Scientist: The target is a bacterial HicB family antitoxin from a type II toxin-antitoxin system. Here are the two sequences, each numbered straight along its chain.

Target: MNTKYEIVVYWSEGDGCFLAEVPELPKLITDGATRVEALRNAETMIEAYLQTANEAGWSVPEPCGRLAFA

Starting nanobody, the first parent sequence: QVQLQESGGGSVQAGGSLTLSCAASGYTDSIFEMGWFRQAPGKENEGVAAILVGNGRTTYADSVKGRFTISRDNAKDTVYLRMNSLKPEDTAIYYCASITVDRSAVTVDDYWGQGTQVTVSS

Colleague: Structures and binding effects alike are computed: a model generates each interface and a score predicts how well it binds, so nothing here is measured.

Scientist: First edit, I99D. Ile99 is in the binder's CDR3 and packs against target residues Tyr49 and Trp58. How does I99D rate as a modification to the binder's binding?

Colleague: Harmful, most likely, and by a wide margin. The model finds no placement it trusts, so there are no new contacts to read. A plausible reason is that aspartate puts a negative charge where a greasy side chain had been resting on two aromatic residues. The parent sequence stays as it is.

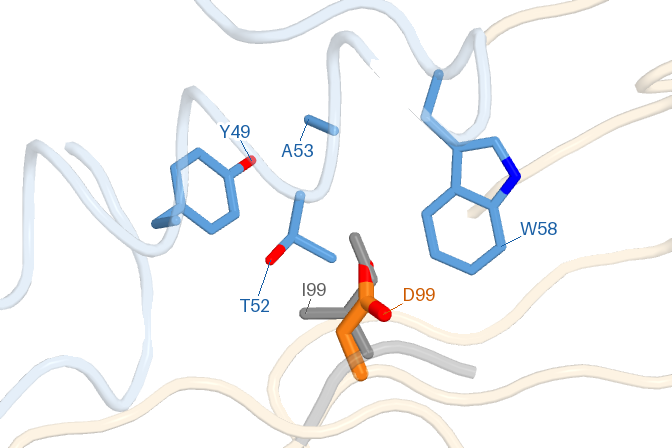
Close-up of I99D, with the old side chain in gray, the new one in orange and target residues Tyr49, Thr52, Ala53 and Trp58 in blue. Only one of the repeated predictions is pictured each time, with dashes for its possible hydrogen bonds; the text follows the consensus of the predictions, so the two can differ.

Scientist: Next is S30N, in CDR1. Ser30 has no steady contact with the target. What does S30N do to the interaction?

Colleague: It is predicted to tighten it, so Asn30 is carried forward. Asn30 doesn't settle against the target either, and the neighbouring Ile31 even loses its backbone hydrogen bond to the target's Lys27. The contacts don't explain the gain.

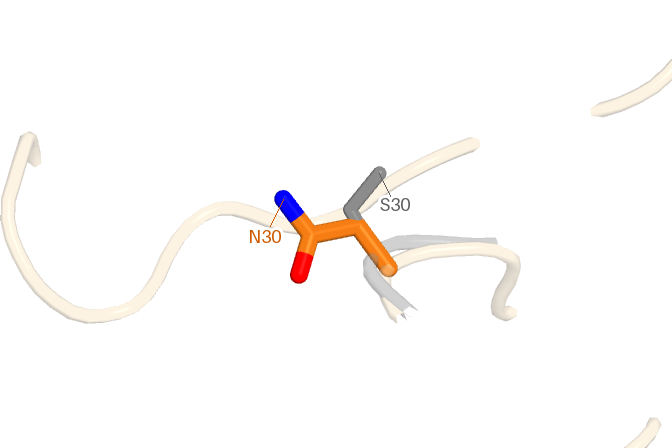
Close-up of S30N, where no target residue lies close enough to be drawn.

Scientist: On that new parent sequence, four edits together: I31V in CDR1, N55Y and T59V in CDR2, and R103Y in CDR3. Ile31 only grazes Lys27, Asn55 packs on Pro26, and the binder's Thr59 lightly touches the target's Ser59. Arg103 forms salt bridges with Asp15 and Asp31 and also packs on Ile29. Should this set go into the affinity-maturation round?

Colleague: No; it seems to undermine binding badly. The predicted complex falls below the level of confidence needed to read contacts. Tyrosine can't replace arginine's positive charge opposite two aspartates, which may be a large part of the loss, but the four edits aren't separated. None is kept.

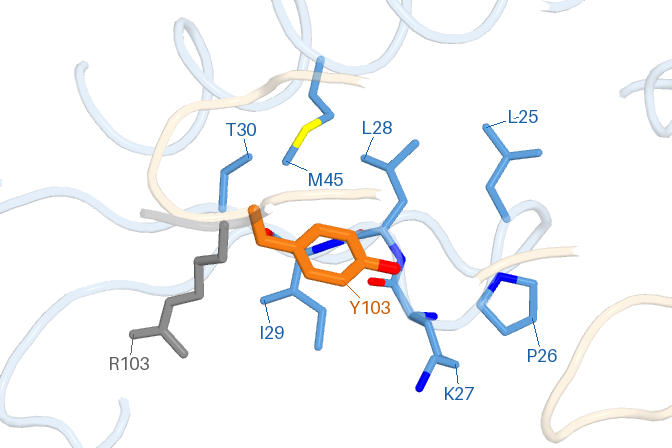
Close-up of R103Y laid onto the earlier design's pose, with target residues Leu25, Pro26, Lys27, Leu28, Ile29, Thr30 and Met45.

Scientist: Now G35E with I99V. Gly35, in CDR1, just brushes Trp58, and Ile99 packs on Tyr49 and Trp58. Is the binder improved by this pair?

Colleague: It appears not; predicted binding worsens greatly, again without a dependable pose. Glutamate brings bulk and charge beside Trp58, where glycine had no side chain, while valine is slightly smaller than isoleucine. Either change could hurt, and the pair can't say which. The parent sequence stands.

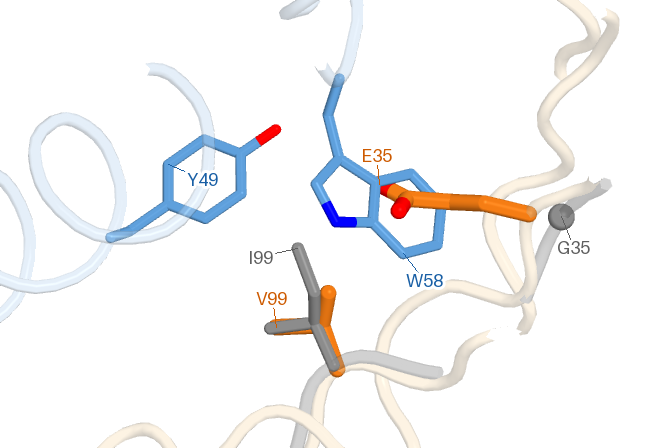
Close-up of G35E and I99V laid onto the earlier design's pose, with target residues Tyr49 and Trp58.

Scientist: Another set of four: F32Y, V53Q, S98E and I99Q. Phe32 in CDR1 packs on Leu25, Pro26, Lys27 and Tyr49; Val53 in CDR2 packs on Lys27. In CDR3, Ser98 skims Trp58 and Ile99 packs on Tyr49 and Trp58. How does the set rate?

Colleague: Harmful, most likely, and strongly so. No trustworthy interface comes out of the model. All four edits add polarity or charge, three of them at positions that had been packing through nonpolar side chains, so a weakened greasy contact surface is a fair inference. The individual shares are unknown, and the set is dropped.

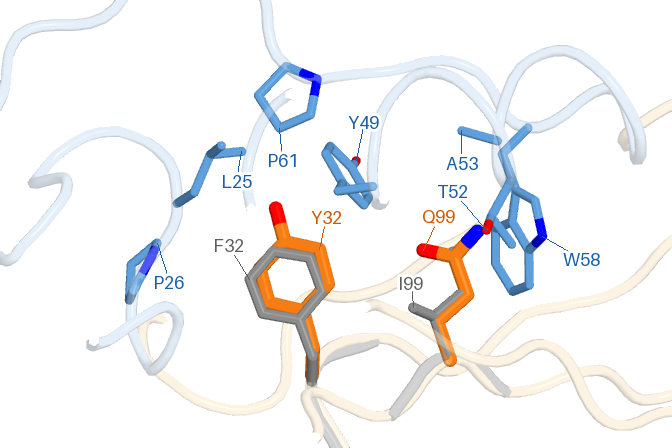
Close-up of F32Y and I99Q laid onto the earlier design's pose, with target residues Leu25, Pro26, Tyr49, Thr52, Ala53, Trp58 and Pro61.

Scientist: Then D29N, A50Y, R57S and D110F. Asp29 in CDR1 hydrogen-bonds to Lys27 through its backbone. Ala50 in CDR2 packs on Trp58, Arg57 has no steady contact, and Asp110 in CDR3 packs on Thr52. What do these do to the interaction?

Colleague: Nothing notable; the interaction is predicted to hold, and the parent sequence is retained. Asn29 keeps the backbone bond. Tyr50 packs on Trp58 and the target's Ser59 and hydrogen-bonds to Ser59, while Phe110 reaches Thr52, Ala56 and Trp58. Framework Phe37, however, loses Gly57 and Trp58, which may offset those gains.

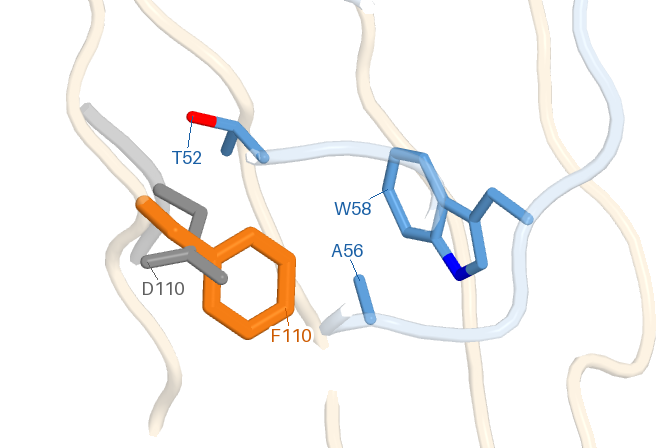
Close-up of D110F, with target residues Thr52, Ala56 and Trp58.

Scientist: L52I, A97R, T107A and D110N next. Leu52 in CDR2 lightly touches Glu24, Pro26 and Pro61. In CDR3, Ala97 packs on Trp58, Thr107 grazes Met45 and Asp110 packs on Thr52. Should this variant go into the affinity-maturation round?

Colleague: No; it seems to undermine binding severely, though the pose survives. Ile52 packs on Pro61, but Arg97 now only skims Ala56 and Trp58, and Asn110 barely reaches Thr52. Phe32 also loses Lys27, and Glu33 loses its packing on Trp58. A large charged arginine may fit poorly where alanine sat, but the four edits arrive together. None goes forward.

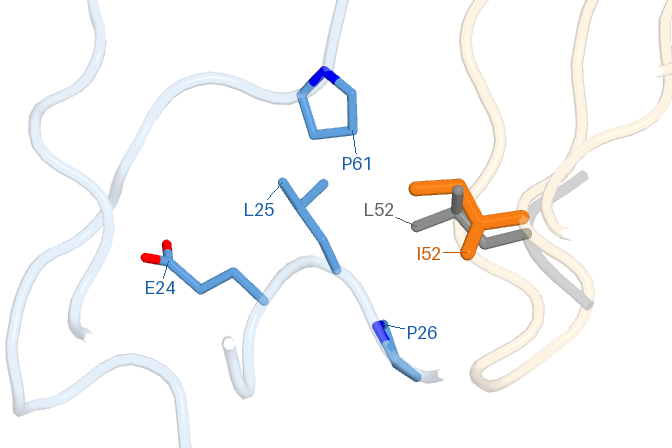
Close-up of L52I from this set of four edits, with target residues Glu24, Leu25, Pro26 and Pro61.

Scientist: What about L52M, G54Y, V106I and V108W? Leu52 has those same light contacts, and Gly54, also in CDR2, skims Pro26 and Lys27. Val106 in CDR3 packs on Asn41, Thr44 and Met45; Val108 packs on Met45, Ala48, Tyr49 and Thr52. Is the binder improved?

Colleague: It appears not; predicted binding is far worse, and the model can't place the complex reliably. Every replacement is longer or bulkier than the original. Crowding against the target's helices is a reasonable guess, with no way to assign blame. The parent sequence is unchanged.

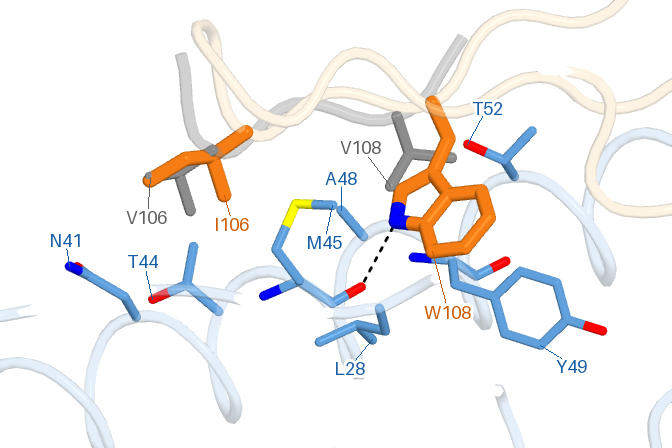
Close-up of V106I and V108W, with target residues Leu28, Asn41, Thr44, Met45, Ala48, Tyr49 and Thr52.

Scientist: F32Y again, this time with L52K, T59G and V108I. Phe32 packs on Leu25, Pro26, Lys27 and Tyr49, Leu52 sits lightly by Glu24, Pro26 and Pro61, Thr59 brushes the target's Ser59, and Val108 packs along the helix from Met45 to Thr52. How does this rate?

Colleague: Harmful, most likely, with a large predicted drop and no usable pose. Lysine swaps a greasy side chain for a charged one beside the prolines, which may cost more than any attraction to Glu24 returns. That remains a guess for one edit among four, and all are set aside.

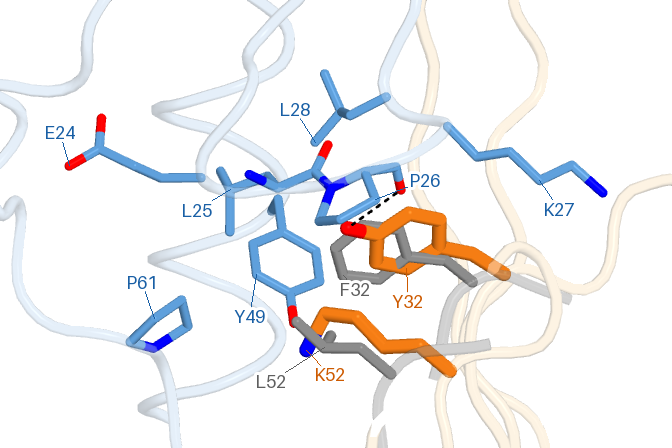
Close-up of F32Y and L52K, with target residues Glu24, Leu25, Pro26, Lys27, Leu28, Tyr49 and Pro61.

Scientist: Now V53Y with R103S. Val53 packs on Lys27; Arg103 has its salt bridges to Asp15 and Asp31 and packs on Ile29 and Asp31. What does the pair do to the interaction?

Colleague: It is predicted to loosen it a great deal. Ser103 makes a side-chain hydrogen bond to the backbone of Ile29, but both salt bridges are gone, and Tyr53 scarcely meets Lys27. Ile31 regains its backbone bond to Lys27, yet that doesn't rescue the variant. Losing the charge pairing is the likeliest cause, though V53Y may contribute. The parent sequence keeps Val53 and Arg103.

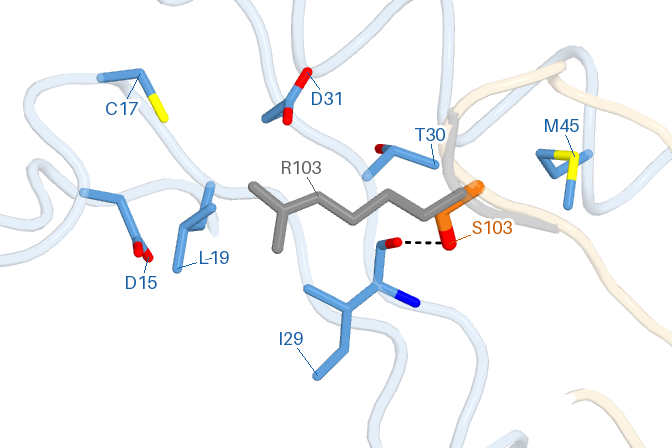
Close-up of R103S, with target residues Asp15, Cys17, Leu19, Ile29, Thr30, Asp31 and Met45.

Scientist: A single edit, E33Q in CDR1. Glu33 hydrogen-bonds to Tyr49 and packs on Trp58. Should it go into the affinity-maturation round?

Colleague: Optional; predicted binding seems unaffected. Gln33 keeps both the hydrogen bond and the packing. Glutamine is close to glutamate in size and still polar, so the negative charge itself seems to matter little here. The edit isn't carried forward.

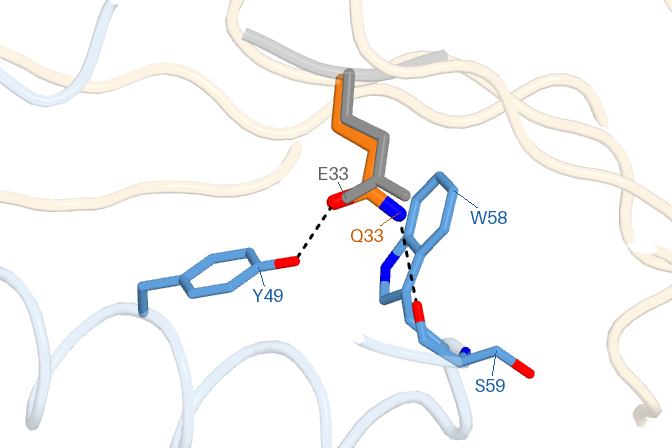
Close-up of E33Q, with target residues Tyr49, Trp58 and Ser59.

Scientist: V101T alone, then. Val101 in CDR3 lightly touches Lys27 and Met45. Is the binder improved by it?

Colleague: It appears not; binding is predicted to worsen. Yet Thr101 packs on Met45, and Arg103 additionally packs on Thr30, so the contacts don't account for the drop. The parent sequence keeps Val101.

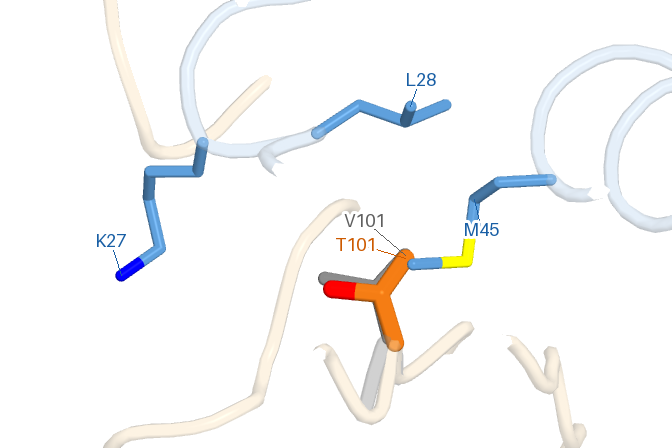
Close-up of V101T, with target residues Lys27, Leu28 and Met45.

Scientist: Next, N55Y, T59Q, D102V and V106F. Asn55 packs on Pro26, Thr59 brushes the target's Ser59, Asp102 in CDR3 grazes Met45, and Val106 packs on Asn41, Thr44 and Met45. How does the set rate?

Colleague: Harmful, most likely, and heavily. The predicted interface is too uncertain to describe. Phenylalanine is much larger than valine and may not fit where Val106 meets the helix, but the other three edits could share the cost. The parent sequence carries on unaltered.

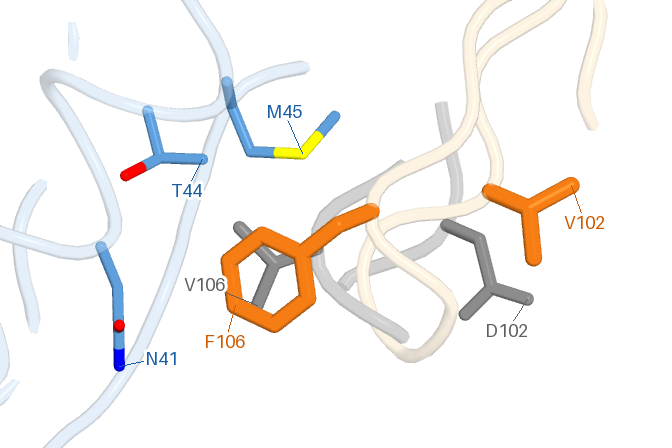
Close-up of D102V and V106F, with target residues Asn41, Thr44 and Met45.

Scientist: L52I by itself would help separate things. Leu52 lightly contacts Glu24, Pro26 and Pro61. What does this edit do to the interaction?

Colleague: It is predicted to loosen it, though less drastically than the earlier set containing it. Ile52 packs on Pro61, Arg57 joins it there, and Ile31 regains its backbone bond to Lys27; against that, Phe32 loses its packing on Lys27. Isoleucine is as greasy as leucine, so the difference may lie in shape. Leu52 stays.

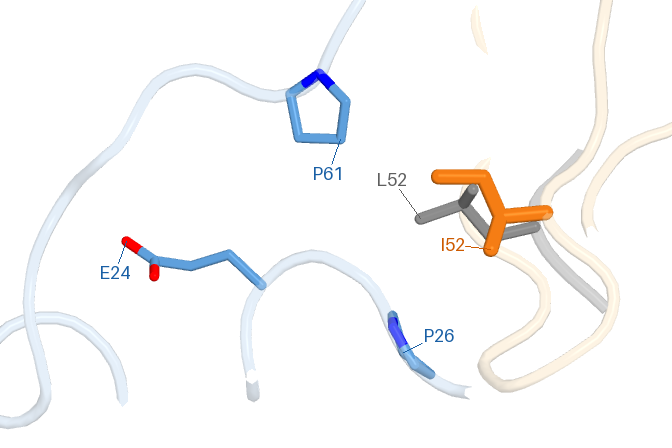
Close-up of L52I as a single edit, with target residues Glu24, Pro26 and Pro61.

Scientist: E33A, S98F, D102L and V108Y together. Glu33 bonds to Tyr49 and packs on Trp58, Ser98 skims Trp58, Asp102 grazes Met45, and Val108 packs on Met45, Ala48, Tyr49 and Thr52. Should they go into the affinity-maturation round?

Colleague: No; they seem to undermine binding by a wide margin, and no pose is reliable enough to inspect. Alanine can't make the side-chain hydrogen bond that Glu33 made, and tyrosine is far bulkier than valine at 108. Both are plausible causes, neither isolated. The parent sequence is kept.

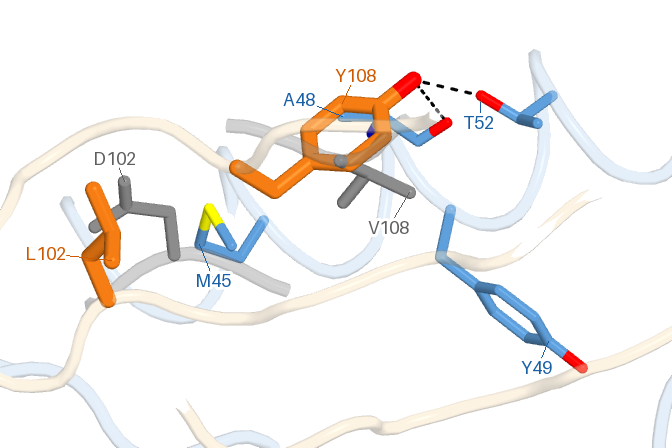
Close-up of D102L and V108Y, with target residues Met45, Ala48, Tyr49 and Thr52.

Scientist: E33Q returns, paired with D110L. Glu33 has the Tyr49 hydrogen bond and Trp58 packing; Asp110 packs on Thr52. Is the binder improved by this pair?

Colleague: It appears so, as a prediction, and both edits enter the parent sequence. Gln33 keeps its bond and packs on Tyr49 as well as Trp58. Leu110 packs on Thr52 and Ala56, and framework Trp36 gains a backbone hydrogen bond to Trp58, while Asp29 loses its own to Lys27. E33Q alone was neutral, so the greasy leucine is the likelier source of the gain, unless the two work together.

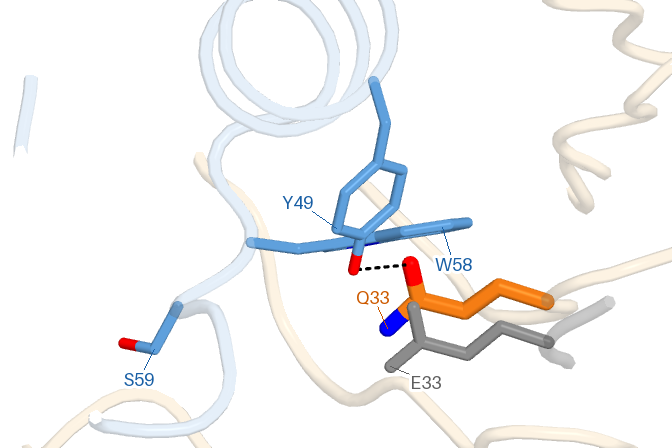
Close-up of E33Q from the pair of edits, with target residues Tyr49, Trp58 and Ser59.

Scientist: On the updated parent sequence: R57L, V101T, S104R and T107S. Arg57 in CDR2 grazes Pro61, Val101 lightly touches Lys27 and Met45, Ser104 has no steady contact, and Thr107 skims Met45. How does this set rate?

Colleague: Beneficial, most likely, and all four are carried forward. Leu57 packs on Pro61, Thr101 packs on Met45, Arg104 still finds no steady partner, and Ser107 keeps its light touch. Val106 gives up Met45. Trading charged arginine for greasy leucine beside a proline may help, but the credit belongs to the set. V101T looked unfavorable alone in the earlier parent, so its effect may depend on context.

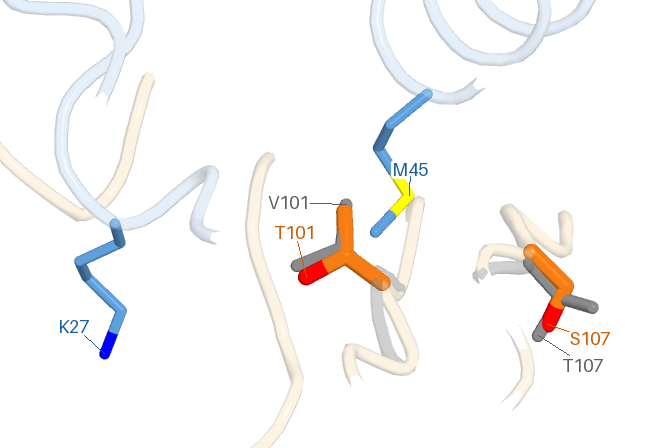
Close-up of V101T and T107S, with target residues Lys27 and Met45.

Scientist: That invites the reversal, T101V. Thr101 packs on Met45. What does putting valine back do to the interaction?

Colleague: Nothing notable; the interaction is predicted to hold. Val101 also packs on Met45. Val106 regains that methionine while Val108 loses it, a swap that may roughly balance. The parent sequence keeps Thr101.

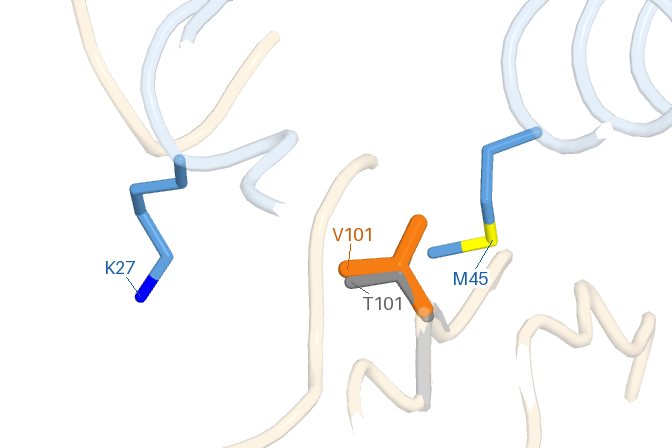
Close-up of T101V, with target residues Lys27 and Met45.

Scientist: Which design is the overall best, then?

Colleague: The parent sequence as it now stands, with S30N, E33Q, R57L, V101T, S104R, T107S and D110L. It is predicted to bind far better than the starting nanobody, and its modelled interface is confident.

Final design: QVQLQESGGGSVQAGGSLTLSCAASGYTDNIFQMGWFRQAPGKENEGVAAILVGNGLTTYADSVKGRFTISRDNAKDTVYLRMNSLKPEDTAIYYCASITTDRRAVSVDLYWGQGTQVTVSS

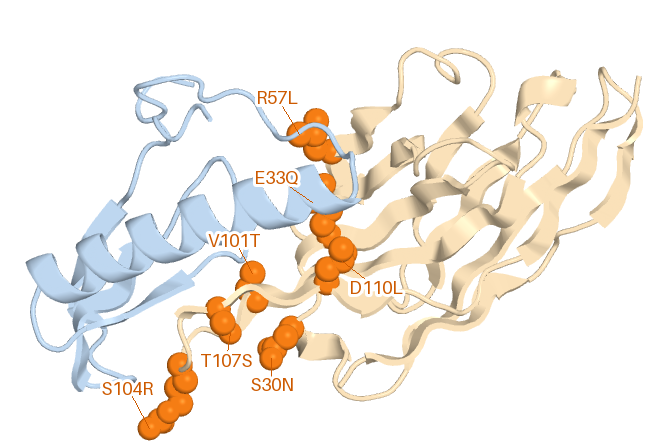
The whole final complex, with the target in pale blue, the binder in pale orange and the side chains that differ from the start as orange spheres.

Scientist: So what does this target want from a binder?

Colleague: The predictions favor a mostly greasy surface with a few well-placed polar contacts. Ile99 is central, lying against Tyr49, Thr52, Ala53 and Trp58. Aspartate there is strongly unfavorable on its own, and valine and glutamine appear only in losing sets. Nearby, position 33 wants a side chain that can hydrogen-bond to Tyr49; glutamate and glutamine serve about equally.

At the helix, Val106 and Val108 are best left as valines, since every set with a larger residue at either one fares far worse. Leucine suits position 110, next to Thr52 and Ala56, though it was only tested alongside E33Q. Position 101 accepts valine or threonine in the final background.

Around the prolines, Leu52 is preferred over isoleucine, and Leu57 is a reasonable but unisolated choice. Phe32 and Val53 are also worth keeping, because their replacements appear only in losing sets. Arg103 should stay positive to pair with Asp15 and Asp31; both sets that remove it score much worse.

What to avoid, then, is charge facing Tyr49 and Trp58, extra bulk against the helix, and loss of the arginine. The first is shown cleanly only by I99D; the other two rest on combined edits. S30N helps for reasons the contacts don't reveal.